Interviewer: How does a binder grip a site where greasy side chains on strands and helices lie among charged and polar ones? The target is a bacterial PqqD family protein, and the binder is a nanobody, numbered sequentially rather than by an antibody scheme.

Target: MEFKKNVQVRKEKFGTVIFETLKEKVFVTNETGAEIIERLKEKKTPDVIVNELASLYGASKEAIANDVNCFIENMIDQEVLAR

Starting nanobody: EVQLVESGGGLVQPGGSLRLSCAASGRISGDLIFAWFRQAPGQEREFVAGIAWGSDFTLYADSVRGRFTNSRDNSKNTLYLQMNSLRAEDTAVYYCAAFRLSGNVRRLDAGDADYWGQGTLVTVSS

The predicted pose of the binder on its target:
Amino acid sequence: MEFKKNVQVRKEKFGTVIFETLKEKVFVTNETGAEIIERLKEKKTPDVIVNELASLYGASKEAIANDVNCFIENMIDQEVLAR
Amino acid sequence: EVQLVESGGGLVQPGGSLRLSCAASGRISGDLIFAWFRQAPGQEREFVAGIAWGSDFTLYADSVRGRFTNSRDNSKNTLYLQMNSLRAEDTAVYYCAAFRLSGNVRRLDAGDADYWGQGTLVTVSS
Repeated sequence: MEFKKNVQVRKEKFGTVIFETLKEKVFVTNETGAEIIERLKEKKTPDVIVNELASLYGASKEAIANDVNCFIENMIDQEVLAR
Repeated sequence: EVQLVESGGGLVQPGGSLRLSCAASGRISGDLIFAWFRQAPGQEREFVAGIAWGSDFTLYADSVRGRFTNSRDNSKNTLYLQMNSLRAEDTAVYYCAAFRLSGNVRRLDAGDADYWGQGTLVTVSS
């Protein structure tokens, strides 16, 4: 699972800005979304991301898994991520 | 639950400057992202600039980068778009829009804004 070549990400205090340059799509994330993006850039699997973020936030793996999976599906649907 | 009122539009010569304001009221919270869009006659609305709550600068369309500056006055819940070096192609109705970030990511798309202002007309003509 990789970012498409026409995608740029910029870390901000509030989260991350994602810019898709081919169709000029702009996305904004919160801090949780930014943490997911960072780990995807590191080529980590969804399971690894869920485990790390559950530990980071002291949250249930089930709740984090829902957040991570929804985020990834949305980004695939928006052509930001490739399967 | 959020009202947006734009002002500051008008007629200006090419090369001139204009400052737009967007006064926000209602349920204003840290989950809002504000953006400027514009619509020229016969065209679709296009993204101009965006600002996330807690940041003064993040995003500009390539066509305005270096000429337009986005800012915010937190004490007045007011957003500003300073437009410099104006060109005829900048002629449009400018809209303020707001997007609620209810999940972990939101697209700033003209067709998907939660709140819109009424627009303010900018005409760049000699």

Designer: It has to cover the nonpolar surface without stranding polar groups away from water. Every structure and binding effect here, however plausible, is computed rather than measured.

Interviewer: In the binder's CDR1, I33 rests against target V28. Does I33→N damage the interface?

Designer: Yes, predicted binding suffers. Asparagine still reaches V28, and binder F57 picks up target R10, but an amide is probably a poorer partner for valine. The starting design remains the current lead.

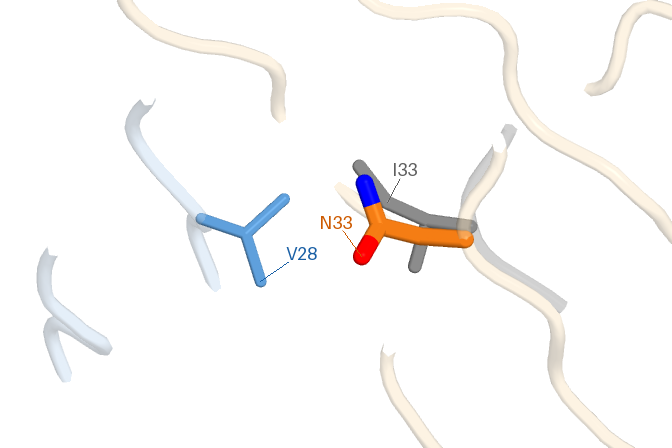
I33→N beside target V28, with the old side chain gray, the new one orange and target residues blue. Here and below, any dashes link polar atoms that lie close in one sampled model; only those that persist from model to model count as bonds in the text.

Interviewer: In CDR3, L101 touches target T29 and N30, R107 lies on K25 and F27 and hydrogen-bonds to Q78, and L108 covers V26 and V28. Does L101→Q + R107→Q + L108→W at least match the current lead?

Designer: No, it is predicted to fall far short. Q101 only grazes the target, Q107 keeps just F27, and W108 retains leucine's contacts. Lost packing may matter, but no single substitution can be blamed.

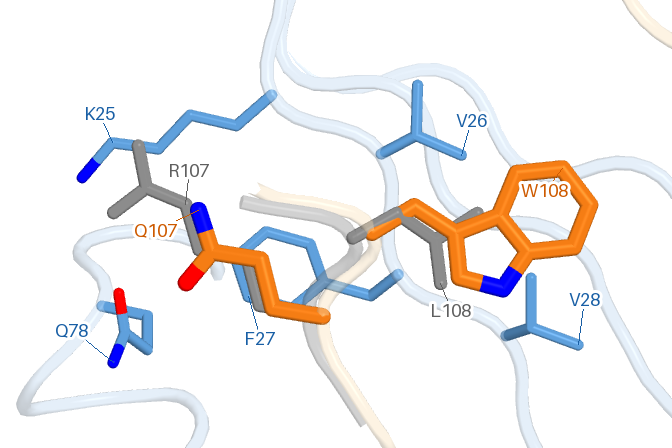
R107→Q and L108→W with target K25, V26, F27, V28 and Q78.

Interviewer: In CDR2, A52 meets target F14 and L59 meets target V26. Is A52→W + L59→I + R107→D, which also replaces the arginine by target K25, an improvement?

Designer: No, a large predicted step backward. No reliable bound arrangement emerges, so there are no contacts to explain it.

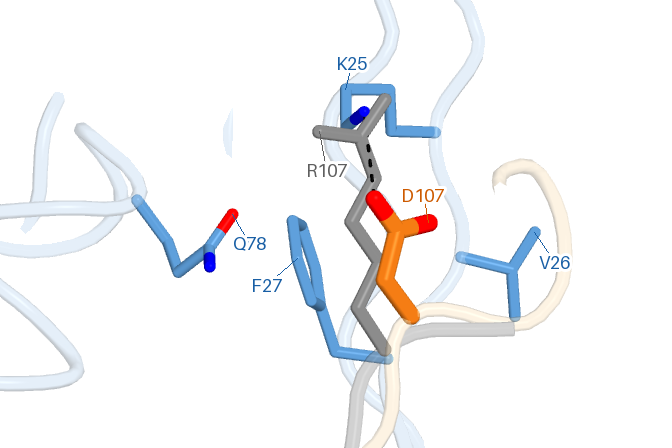
R107→D with target K25, V26, F27 and Q78.

Interviewer: Besides covering two target valines, binder L108 pairs its backbone with V26. How does L108→E affect the favourability of binding?

Designer: It drops sharply in the prediction, and the binder's placement becomes uncertain. Burying a carboxylate against valines would plausibly be costly.

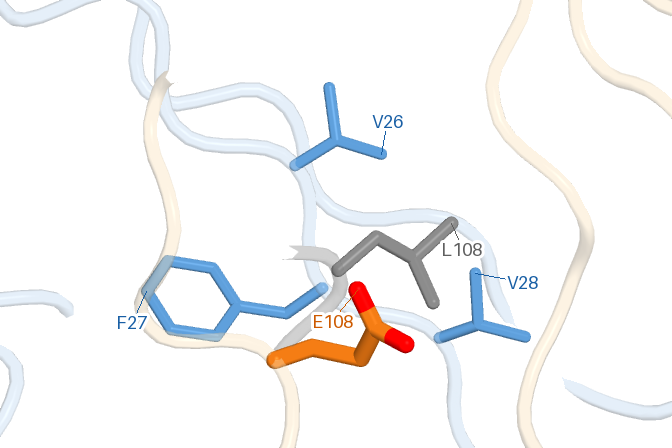
L108→E with target V26, F27 and V28.

Interviewer: Binder S55 touches target F14, L101 touches T29 and N30, and N104 hydrogen-bonds to N30 and contacts T32. Does S55→Q + L101→I + N104→F push affinity up or down?

Designer: Down, as modelled. Q55 bonds to the target's K13 backbone, I101 meets F14, V28 and N30, and F104 lies against T32, D67 and F71. Position 104 keeps only its backbone pairing with N30, and binder R107 loses its bond to Q78. Those losses may outweigh the new packing, though the three effects cannot be separated.

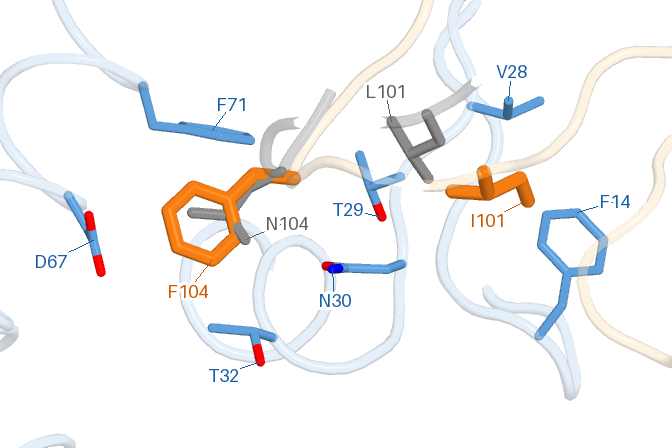
N104→F and L101→I with target F14, V28, N30, T32, D67 and F71.

Interviewer: Does I33→Q, at the contact with target V28, compromise recognition?

Designer: Yes, predicted recognition is compromised. Glutamine finds no stable contact, and binder L108 stops packing against target V26. Both amides fare worse than isoleucine, suggesting a need for a nonpolar side chain.

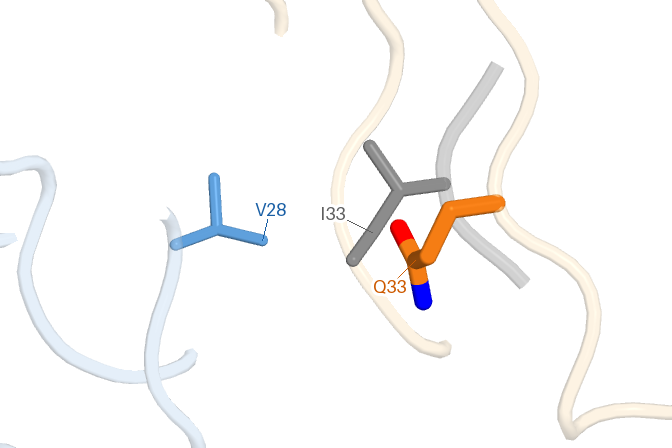
I33→Q with target V28.

Interviewer: Binder R107 lies on target F27 and bonds to Q78, but sits near the positive K25. Does R107→F harm the interface?

Designer: Yes, binding is expected to suffer. Phenylalanine keeps the K25 and F27 contacts and removes the like charge, but cannot bond to Q78. This spot may prefer a side chain with a polar tip.

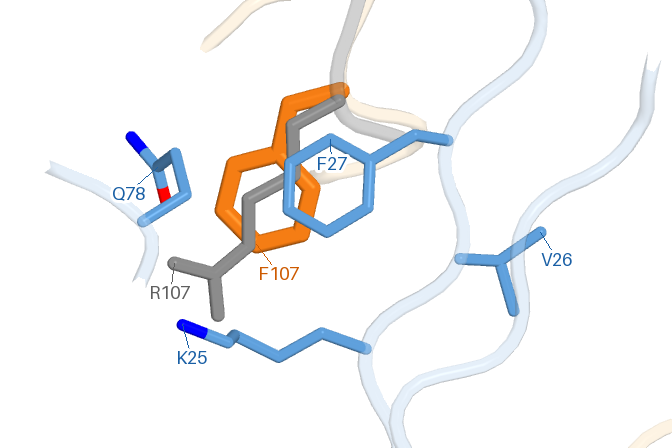
R107→F with target K25, V26, F27 and Q78.

Interviewer: I need something at least as good as the current lead. Does S55→V, next to target F14, clear that bar?

Designer: Yes, it is a predicted match, though it is not carried forward. Valine touches F14 as serine does, so the hydroxyl seems dispensable.

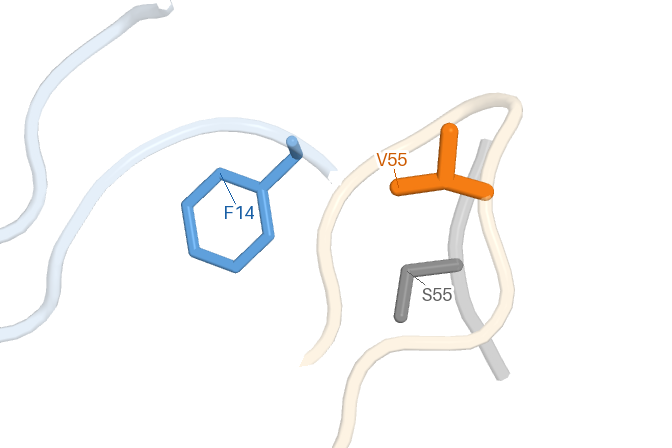
S55→V by target F14, with the old binder laid onto the new pose.

Interviewer: Is L108→Y, over target V26 and V28, an improvement on the current lead?

Designer: No, the prediction is a big step backward. Tyrosine keeps the backbone bond and both valine contacts, so the contacts don't explain it. Its bulk or hydroxyl may suit this patch less well than leucine does.

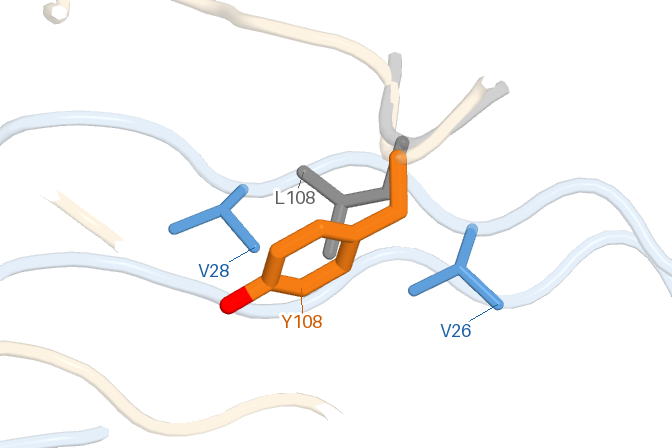
L108→Y with target V26 and V28.

Interviewer: Binder R106 pairs its backbone with target V28. What does R106→K do to the favourability of binding?

Designer: It is essentially unaffected in the prediction, and arginine stays. The backbone bond survives, which probably explains the tolerance. Elsewhere, binder F57 gains target R10, and R107 loses its bond to target Q78.

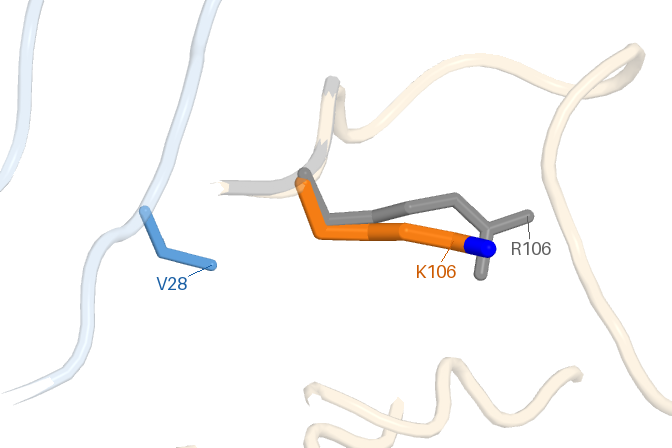
R106→K with target V28.

Interviewer: Does L101→H, against target T29 and N30, move affinity up or down?

Designer: Computed affinity goes down. Histidine keeps only T29, and binder R65 comes near the like-charged target R10, although F57 gains contact there. A flat, polar ring probably fits less well than leucine.

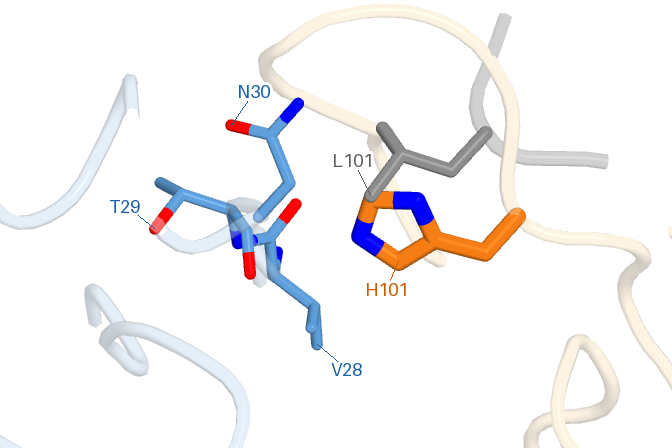
L101→H with target V28, T29 and N30.

Interviewer: Binder N104 touches target T32 and holds N30 through both backbone and side chain. Does N104→R compromise recognition?

Designer: No, predicted recognition improves, and this becomes the current lead. R104 gives up the N30 bonds for a backbone hydrogen bond with target T29, and binder S102 gains one with T29 too. Binder I33 and L101 now reach target F14, while V105 loses T29 and R107 its bond to Q78. The benefit seems to come from the loop resettling more than from the charge.

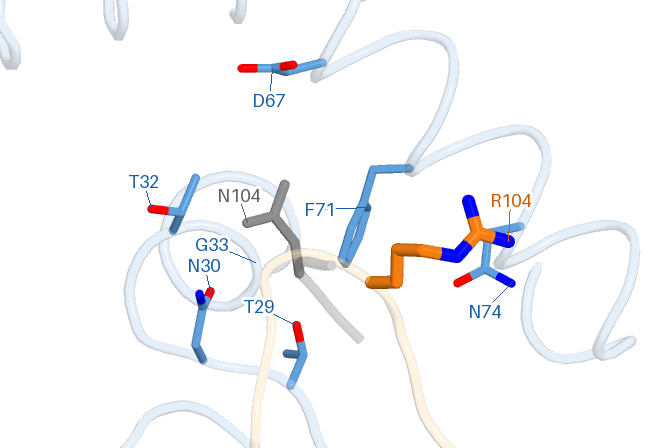
N104→R with target T29, N30, T32, D67, F71 and N74.

Interviewer: In this lead, S55 only brushes target K13 and F14. Does S55→D damage the interface?

Designer: No, binding is predicted to hold. Aspartate packs against both and bonds to their backbones, but it sits near target E12, and repulsion may cancel the gain. Serine stays.

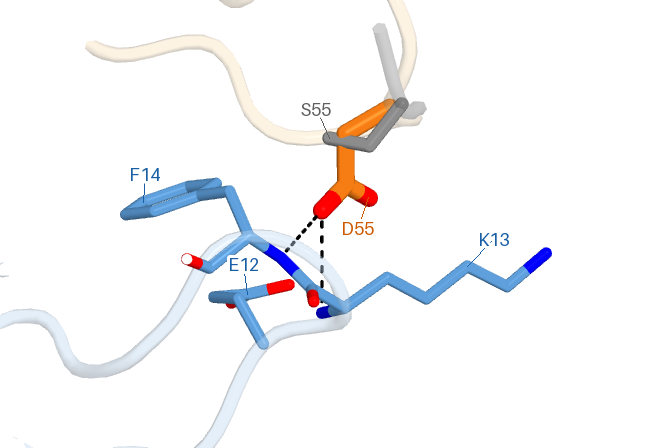
S55→D with target E12, K13 and F14.

Interviewer: Binder L101 now nestles against target F14, V28 and T29. Is L101→R at least as good as the current lead?

Designer: No, it falls far short in the prediction. Arginine keeps only F14. Binder G103 and R104 gain bonds to target N30, but S102 loses bonds to T29 and N30, and I33 leaves V28. As with histidine, a polar side chain seems a poor replacement for leucine's packing.

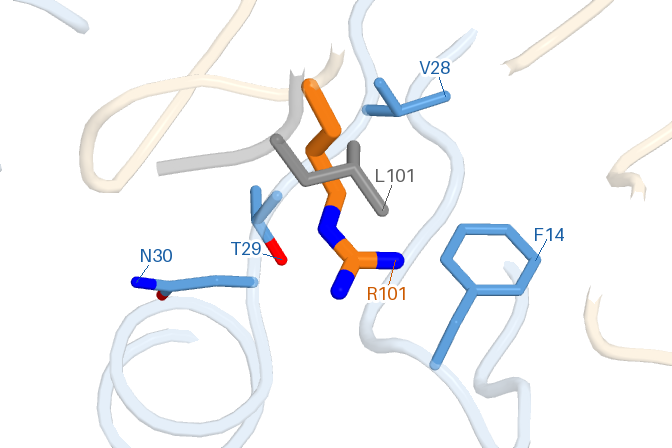
L101→R with target F14, V28, T29 and N30.

Interviewer: Binder A52 sits against target F14. Is A52→V an improvement?

Designer: No, a predicted step backward. Valine still touches F14, but binder I33 loses that ring, and R107 loses touch with target Q78. The extra bulk may nudge the binder out of position.

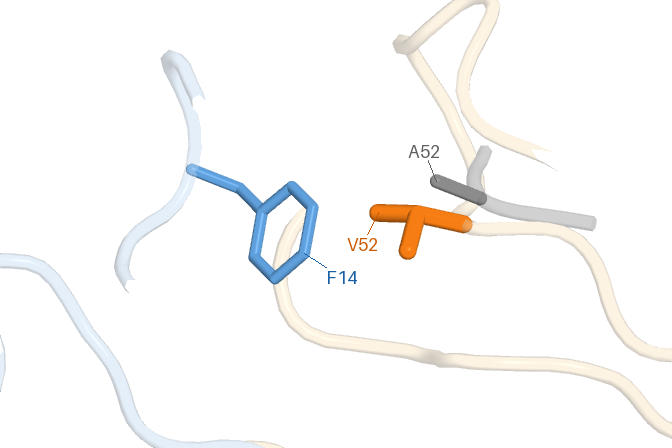
A52→V with target F14.

Interviewer: In the current lead, R107 touches target F27 and Q78, still close to K25. How does R107→E affect the favourability of binding?

Designer: It goes up in the prediction, and the substitution is kept. Glutamate lies along K25 and F27, probably replacing repulsion with attraction while keeping the polar tip that phenylalanine lacks. The rounds with glutamine and aspartate here include other substitutions and precede N104→R, so they are not clean comparisons.

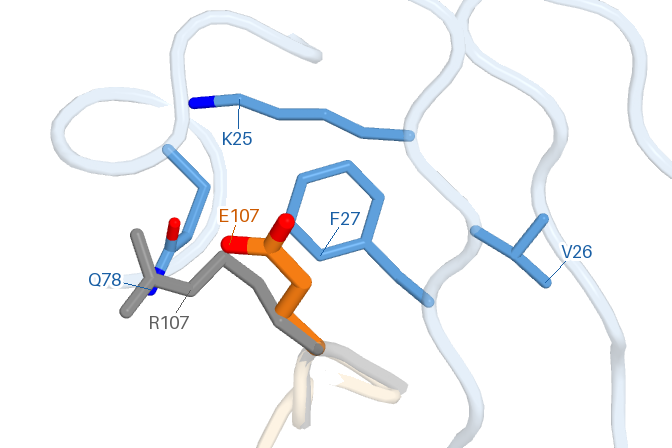
R107→E with target K25, V26, F27 and Q78.

Interviewer: Binder S102 makes backbone bonds with target T29 and N30, and G103 skims those two and F71. V105 covers target I18, F27, F71 and M75, with a backbone bond to N74. Does S102→I + G103→A + V105→P push affinity up or down?

Designer: Up, as modelled, and all three are carried forward. I102 keeps backbone bonds to T29 and N30. A103 bonds to both and touches target T32 and D67, while P105 covers the same four residues as valine. Binder L101 gains N30, and R104 trades its T29 bond for contact with target C70. Alanine and proline may stiffen the loop in a useful shape, but the credit belongs to the set.

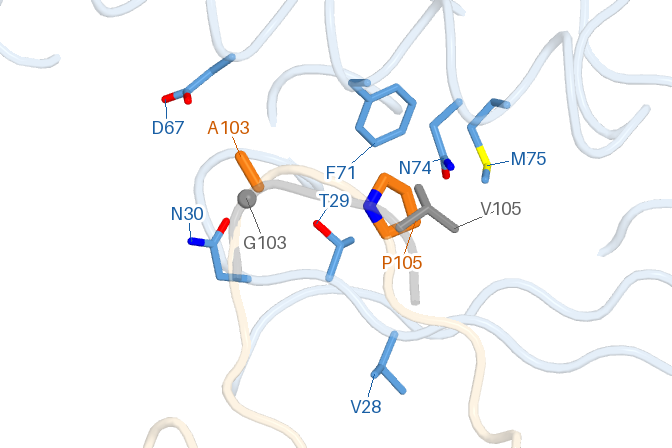
V105→P and G103→A with target T29, N30, D67, F71, N74 and M75.

Interviewer: Which design is best overall?

Designer: The one carrying S102→I + G103→A + N104→R + V105→P + R107→E. It is predicted to bind far better than the start, with a confidently modelled interface.

Final nanobody: EVQLVESGGGLVQPGGSLRLSCAASGRISGDLIFAWFRQAPGQEREFVAGIAWGSDFTLYADSVRGRFTNSRDNSKNTLYLQMNSLRAEDTAVYYCAAFRLIARPRELDAGDADYWGQGTLVTVSS

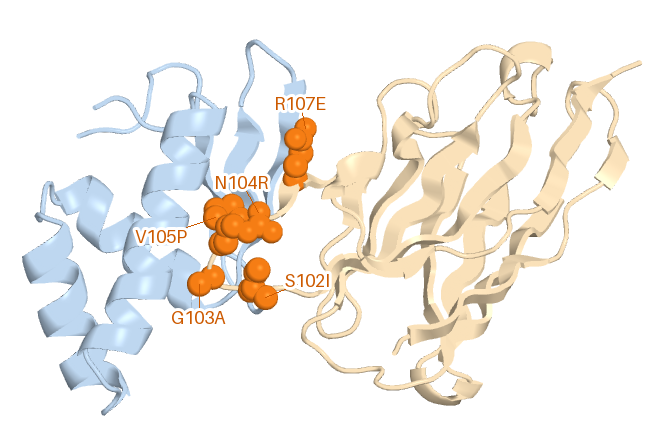
The whole final complex, with the target pale blue, the binder pale orange and side chains that differ from the start as orange spheres.

Interviewer: What does this target want from a binder?

Designer: The predictions favor a CDR3 whose backbone bonds along the target from V26 to N30, through binder positions 108, 106, 103 and 102. They favor leucine at 108 over the target's two valines, and leucine at 101 by target F14 and V28. Arginine suits 104, and glutamate suits 107 beside target K25. Proline at 105 covers the nonpolar patch around target F27 and F71, in company with isoleucine at 102 and alanine at 103.

Outside CDR3, they favor isoleucine at 33 and a small alanine at 52 around target F14, while 55 tolerates serine, valine or aspartate. They argue against amides at 33, extra bulk at 52, histidine or arginine at 101, phenylalanine at 107, and glutamate or tyrosine at 108.